# Designing an antibody Fv against an ArsR family regulator

The target was an ArsR family transcriptional regulator from Hadesarchaea archaeon.

Target sequence: MADEETVLQIVRMLAGGGKKISELASATDLPRWKVARLLKRLEKLGFLRSEDEVKFSPGRPAKIYSLTREGIGFFSKRGLRLVEARRDLASGNSG

Starting Fv, numbered sequentially along each chain: VH: EVQLVESGGGLVQPGGSLRLSCAASGFTLSSYFMSWVRQAPGKGLEWVSLILRNGDTSYADSVKGRFIISRDNSKNTLYLQMNSLRAEDTAVYYCARVSISLNFDVWGQGTTVTVSS VL: DIQLTQSPSFLSASVGDRVTITCRASQGFSMFVAWYQQKPGKAPKLLIYGVSFLQSGVPSRFSGSGSGTEFKLTISSLQPEDFATYYCQQFDLDLTFTFGQGTRLEIK

Structure prediction before any mutation:
Amino acid sequence: MADEETVLQIVRMLAGGGKKISELASATDLPRWKVARLLKRLEKLGFLRSEDEVKFSPGRPAKIYSLTREGIGFFSKRGLRLVEARRDLASGNSG
Amino acid sequence: EVQLVESGGGLVQPGGSLRLSCAASGFTLSSYFMSWVRQAPGKGLEWVSLILRNGDTSYADSVKGRFIISRDNSKNTLYLQMNSLRAEDTAVYYCARVSISLNFDVWGQGTTVTVSS
Amino acid sequence: DIQLTQSPSFLSASVGDRVTITCRASQGFSMFVAWYQQKPGKAPKLLIYGVSFLQSGVPSRFSGSGSGTEFKLTISSLQPEDFATYYCQQFDLDLTFTFGQGTRLEIK
Repeated sequence: MADEETVLQIVRMLAGGGKKISELASATDLPRWKVARLLKRLEKLGFLRSEDEVKFSPGRPAKIYSLTREGIGFFSKRGLRLVEARRDLASGNSG
Repeated sequence: EVQLVESGGGLVQPGGSLRLSCAASGFTLSSYFMSWVRQAPGKGLEWVSLILRNGDTSYADSVKGRFIISRDNSKNTLYLQMNSLRAEDTAVYYCARVSISLNFDVWGQGTTVTVSS
Repeated sequence: DIQLTQSPSFLSASVGDRVTITCRASQGFSMFVAWYQQKPGKAPKLLIYGVSFLQSGVPSRFSGSGSGTEFKLTISSLQPEDFATYYCQQFDLDLTFTFGQGTRLEIK
């Protein structure tokens, strides 16, 4: 499957906020289809969520992927600093 | 307390069907991924099926097309419908809760299914 | 598809011994590795998750380690209650779980 380092690289990028598939593919130097497949699998596991970008111009909106609270919790144990970008830290983390 | 209790096991002939139930208490079943794991007599653990919070499912190849995992959120109960049963399906069947770290953190006591003529 | 192979399949040791059980995966992906203990007639119990994180309520004599395709469960000072069968487990992003074949540990 996709290697562990690629997953961690994508997660680090998402700690800075939601990203389009094109932005993630460009930064990782991977084909868009490979990044899309990986994002979908992570979304199914509940680590990511997606939504369409808001735009008023013609054309199909791009999907924007973001870390969920569950994803932040899981990947923070792997030594990633994820909390800065979200400002959604609860003082009493889920028990 | 968090608890899972399986029921519905028994003796069934090859080709038959059986429905297992797993009653959850102490937590909301639909808030977790849930799974069935089985263990044939004297053998190791074998994963059977998974249901995600959104209702998507997956199955081991050995049961795909014959077994159906489902849940009833109003009863806080997980099910496994087993069809076209074979002798190799003989096992203790465990219901298990899946943690966010993708492991089985809560297990039931198991229910025994025996497929024999 | 992922295959997990445990070694040894059977181990006999004395109280106080240090015991190590090895799990080797056919492919590397460490973030979802877990270890379970199962006593006769009982359901399995989670010991270690995420390679090396100790589950709440599990004695500190249990530890996990490893990377890539090789993972180890270590019991630093074997106790009589540690007689059990131990299983490693991995999860694949295609939504499938795999268990090792198990290691039976007997106490002399």

All structures and binding effects here came from calculation, not experiment.

## Round 1

Light-chain M31F, in CDR-L1, was predicted to strengthen binding and was carried forward. Methionine had rested against target E4, F74, F75 and R78, with a backbone hydrogen bond to R78. Phenylalanine kept only the packing with E4, F74 and R78. A rigid ring may have suited this partly aromatic surface, but the contacts alone did not explain the gain.

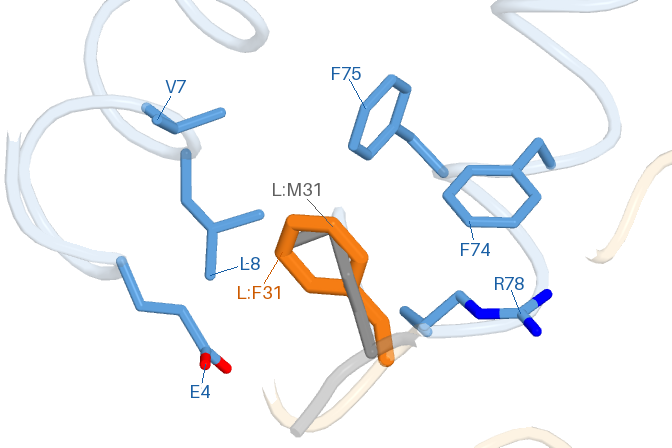
Light-chain M31F near target E4, F74, F75 and R78, with the old side chain gray, the new one orange and target residues blue. Dashes in these pictures mark polar contacts in a single prediction; the text goes by what most predictions agree on, which may be fewer bonds.

## Round 2

Light-chain F53L and L93I together made a better predicted binder, and both entered the working design. In CDR-L3, I93 extended leucine's contact with target R41 to M1 and L45, while light-chain F31 reached target F75. In CDR-L2, L53 only grazed target K77 and R78, and light-chain Y49 lost its hydrogen bond to K77. Added nonpolar contact may have outweighed the losses.

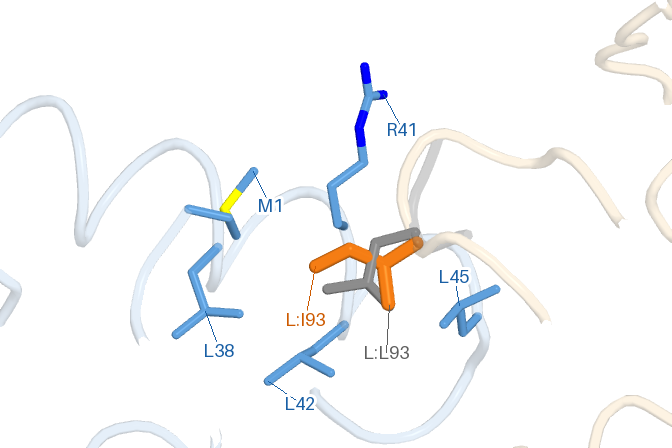
Light-chain L93I beside target M1, R41 and L45.

## Round 3

Heavy-chain S101A with light-chain F29I was predicted to bind far worse. Alanine in CDR-H3 stayed against target F74 but lacked serine's hydrogen bond to R78. In CDR-L1, isoleucine merely brushed target E4, whereas phenylalanine had covered E4 and V7. Light-chain S30 also lost its backbone bond to E4, so both loops had given up polar anchors.

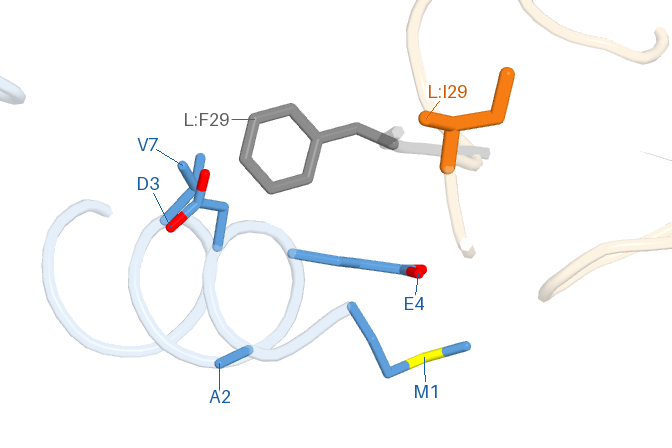
Light-chain F29I near target E4 and V7.

## Round 4

Light-chain F31D and F32H greatly underperformed in silico. Aspartate formed a salt bridge with target R78 but abandoned E4, L8, F74 and F75. Histidine hydrogen-bonded to the backbone of target F74 but lost F47, and the Fv shifted on the target. The new polar bonds apparently could not pay for uncovering so much hydrophobic surface.

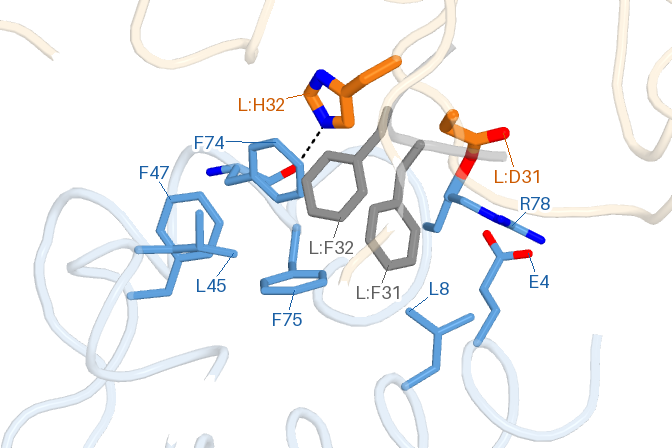
Light-chain F31D and F32H with target F47, F74, F75 and R78.

## Round 5

The light-chain pair S30Y and F31Y was far inferior by the score. Y30 lay against target E4 without either of serine's hydrogen bonds. Y31 bonded to target R78 but lost contact with F74 and F75. Even an added hydroxyl may have displaced that ring, although the bulk at light-chain position 30 could equally have been responsible.

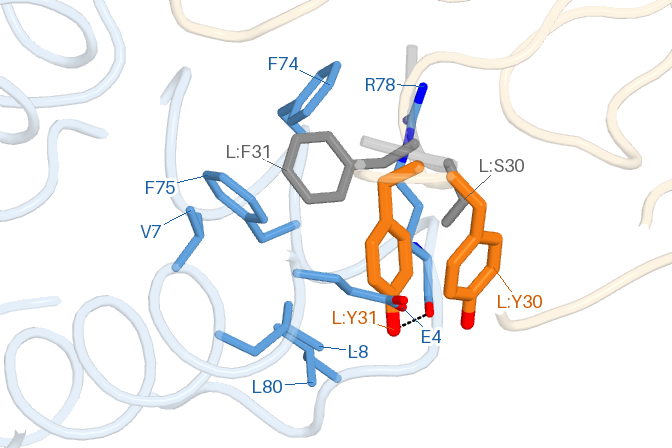
Light-chain S30Y and F31Y around target E4, F74, F75 and R78.

## Round 6

Heavy-chain F33H, N54R and S101D, with the light-chain reversal I93L, outperformed the working design in silico. All four were kept.

D101 retained contact with target F74 and exchanged serine's hydrogen bond for salt bridges to K77 and R78, a natural match for a carboxylate. In CDR-H1, H33 preserved packing with target L45 and added a hydrogen bond to its backbone. Heavy-chain R53 moved from that backbone to a salt bridge with target E70. Heavy-chain R54 and light-chain L93 made only faint contacts. The new polar pairings plausibly helped, but no replacement could take sole credit.

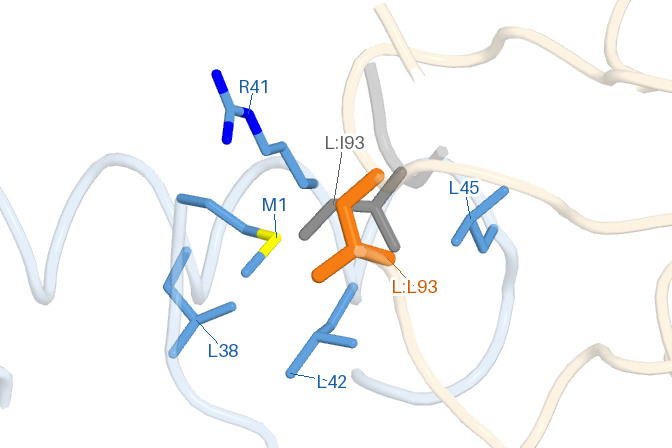
Light-chain I93L near target L38, R41, L42 and L45.

## Round 7

Combining heavy-chain H33A and R54L with light-chain Q27V and G50Y gave a poorer predicted binder. Alanine lost both histidine interactions with target L45, while L54 and V27 made no lasting contact. Y50 in CDR-L2 reached target F74, K77 and R78 and bonded to the F74 backbone. However, the salt bridges from heavy-chain D101 to target R78 and heavy-chain R53 to target E70 disappeared. The tyrosine may have crowded an already useful site.

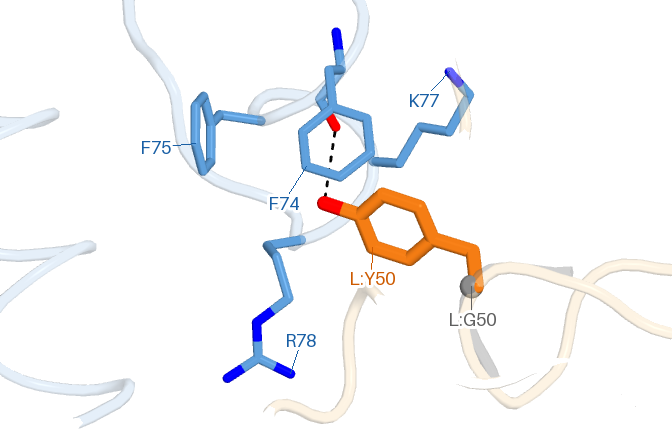
Light-chain G50Y beside target F74, K77 and R78.

## Round 8

On its own, heavy-chain D101K was predicted to weaken binding. Lysine still touched target F74, but both salt bridges vanished and its positive charge sat close to K77. This charge reversal supported the inference that aspartate suited the basic patch.

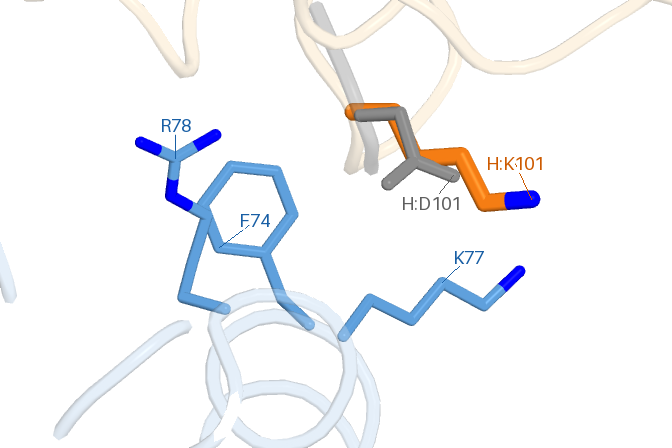
Heavy-chain D101K with target F74, K77 and R78.

## Round 9

Light-chain L53D underperformed in silico. Leucine had only skimmed target K77 and R78, whereas aspartate formed a salt bridge with R78. Meanwhile, light-chain F31 lost its backbone hydrogen bond to that arginine. A second acid near heavy-chain D101 may have disturbed existing interactions, or cost more in shed water than it returned.

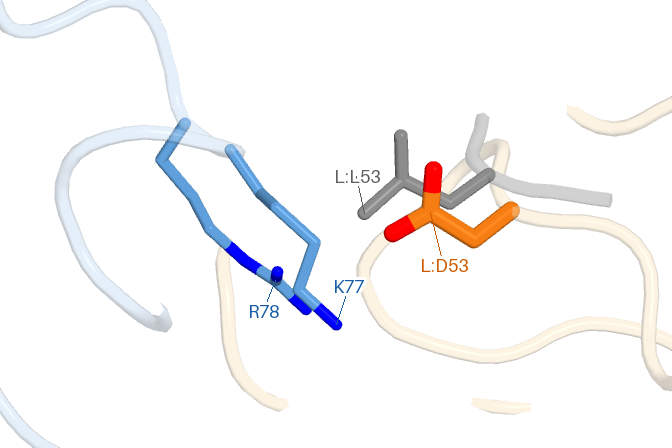
Light-chain L53D near target K77 and R78.

## Round 10

Heavy-chain R54S, in CDR-H2, left predicted binding about the same, so arginine stayed. It had brushed target E43 and K44, and serine brushed only K44. The position seemed peripheral, suggesting that N54R had contributed little in round 6.

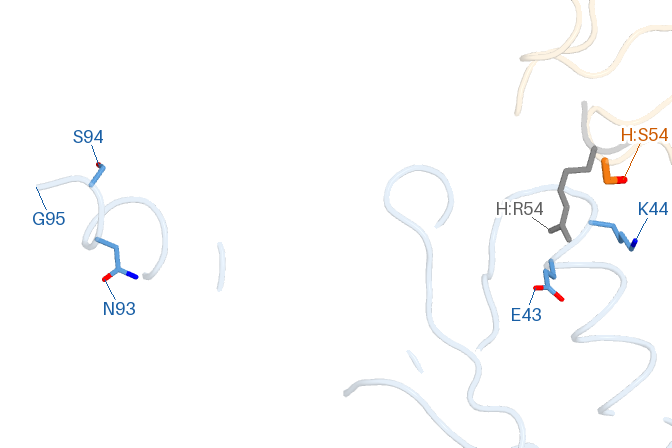
Heavy-chain R54S near target E43 and K44.

## Round 11

Heavy-chain R54I and D56G with light-chain F31P and Y49L were predicted to weaken binding sharply. I54 settled against target K44, but G56 surrendered aspartate's salt bridge and packing there. P31 kept target E4, F74 and the R78 backbone bond while losing V7, L8 and F75. Framework residue L49, like the tyrosine before it, made little contact. Losing a charge pair and an aromatic anchor together probably explained much of the decline.

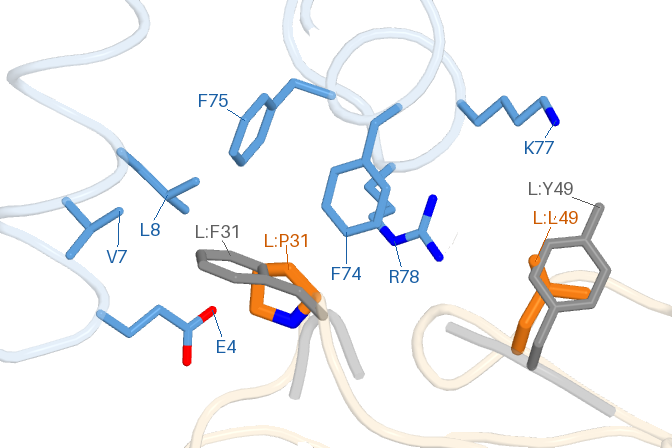
Light-chain F31P and Y49L with target V7, L8, F74, F75 and R78.

## Round 12

Light-chain F29W was roughly level by the score and was not adopted. Tryptophan kept phenylalanine's contacts with target D3, E4 and V7 and added A2. There seemed to be room for a larger ring near the target's N-terminus, but little reward for it.

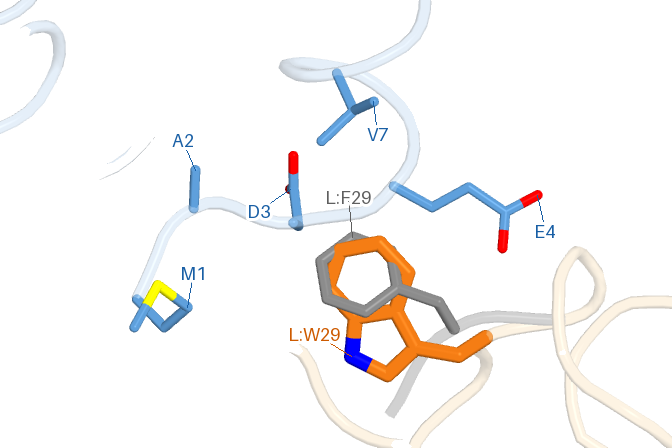
Light-chain F29W beside target A2, D3, E4 and V7.

## Round 13

With heavy-chain R54M and D56E plus light-chain F32T and F91Y, the Fv was predicted to bind worse. M54 lay clear of the target, E56 preserved the salt bridge to target K44, and Y91 maintained packing with target L45. The clearest loss was at T32, which only grazed target F74 where phenylalanine had engaged both F47 and F74. That missing ring was a plausible cause, though it was not tested alone.

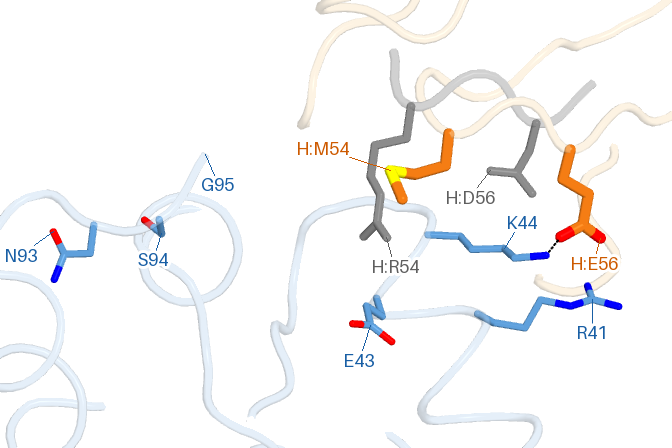
Heavy-chain D56E and R54M near target R41, E43 and K44.

## Round 14

Heavy-chain R53T and R54E with light-chain F31I and L53E produced a much poorer predicted binder. T53 lost arginine's salt bridge to target E70. E54 touched target K44 and light-chain E53 skimmed target K77, neither forming a salt bridge. I31 contacted target F75 and R78 but gave up E4, V7, L8 and F74, suggesting that a hydrophobic side chain also needed reach here.

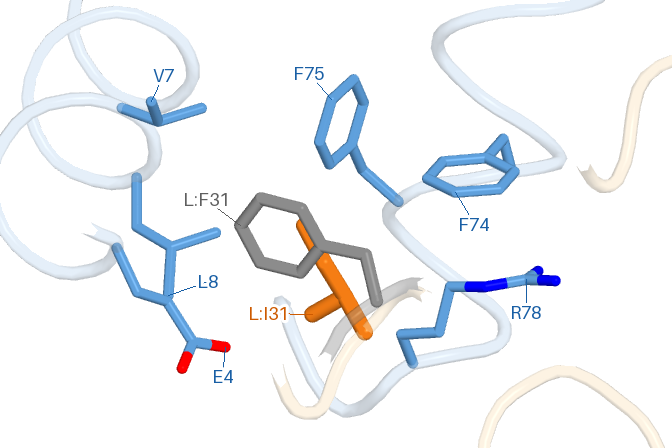
Light-chain F31I with target E4, V7, L8, F74, F75 and R78.

## Round 15

Heavy-chain R54D and D101A, joined by light-chain F29I and L53T, were inferior by the score. D54 gained a salt bridge to target K44, but A101 lost those to K77 and R78, and T53 fell out of contact. As in round 3, I29 scarcely reached target E4, and the hydrogen bonding of light-chain S30 to E4 suffered. A ring at light-chain 29 may have steadied this loop, although F29I was never isolated.

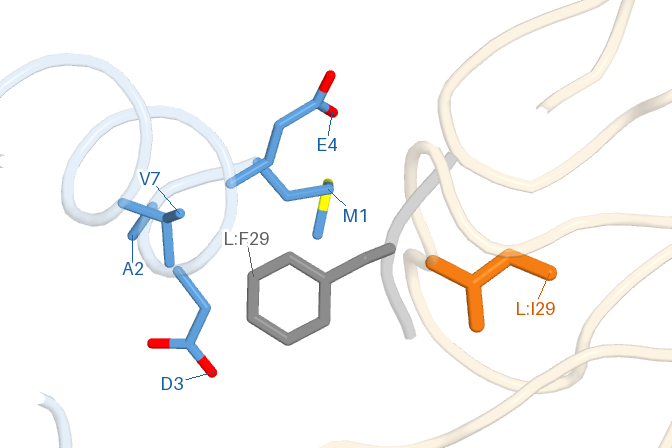
Light-chain F29I near target D3, E4 and V7.

## Round 16

Heavy-chain L102T and light-chain F31N were predicted to bind much worse. In CDR-H3, threonine lost leucine's packing with target L45 and only brushed F47. Asparagine hydrogen-bonded to target E4 and kept the backbone bond to R78, but left V7, L8, F74 and F75. Smaller polar residues again seemed poor substitutes for hydrophobic coverage.

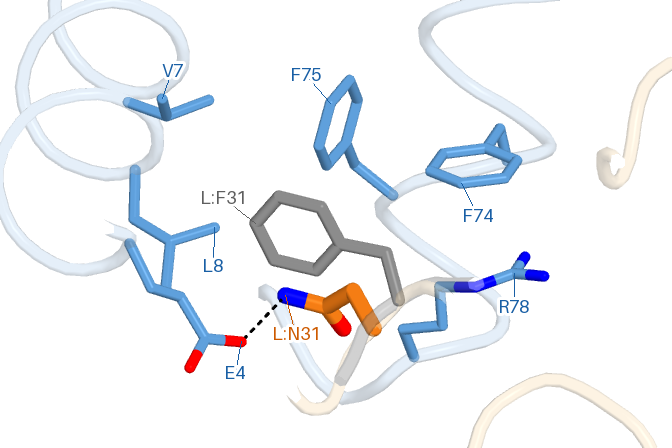
Light-chain F31N among target E4, L8, F74, F75 and R78.

## The final design and what the predictions favored

The round 6 design was the best overall, a far better predicted binder than the start, with a confidently modelled interface. It carried heavy-chain F33H, N54R and S101D and light-chain M31F and F53L.

Final sequence: VH: EVQLVESGGGLVQPGGSLRLSCAASGFTLSSYHMSWVRQAPGKGLEWVSLILRRGDTSYADSVKGRFIISRDNSKNTLYLQMNSLRAEDTAVYYCARVSIDLNFDVWGQGTTVTVSS VL: DIQLTQSPSFLSASVGDRVTITCRASQGFSFFVAWYQQKPGKAPKLLIYGVSLLQSGVPSRFSGSGSGTEFKLTISSLQPEDFATYYCQQFDLDLTFTFGQGTRLEIK

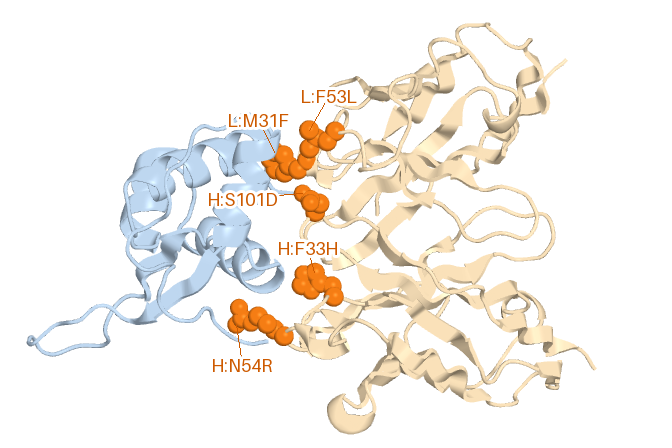
The final complex, with the target pale blue, the binder pale orange and side chains differing from the start as orange spheres.

The predictions favored an aromatic CDR-L1. Light-chain F31 spanned target E4, V7, L8, F74 and F75, and every design replacing it fared far worse, though always with accompanying changes. Light-chain F32 covered target F47 and F74, position 29 accepted phenylalanine or tryptophan, and the small S30 hydrogen-bonded to target E4.

Target L45 was surrounded by nonpolar side chains from heavy-chain L52 and L102 and light-chain F91 and L95, with heavy-chain H33 adding a bond to its backbone. Heavy-chain I100 covered target G46 and F47 nearby. Specific charge pairs completed the interface: heavy-chain D101 with target K77 and R78, heavy-chain R53 with target E70, and heavy-chain D56 with target K44. Heavy-chain 54 appeared to matter little.

The predictions argued against a positive charge at heavy-chain 101, an extra acid at light-chain 53, and smaller or more polar residues in place of the CDR-L1 rings. They favored hydrogen bonds and salt bridges that left the hydrophobic packing and neighboring bonds intact.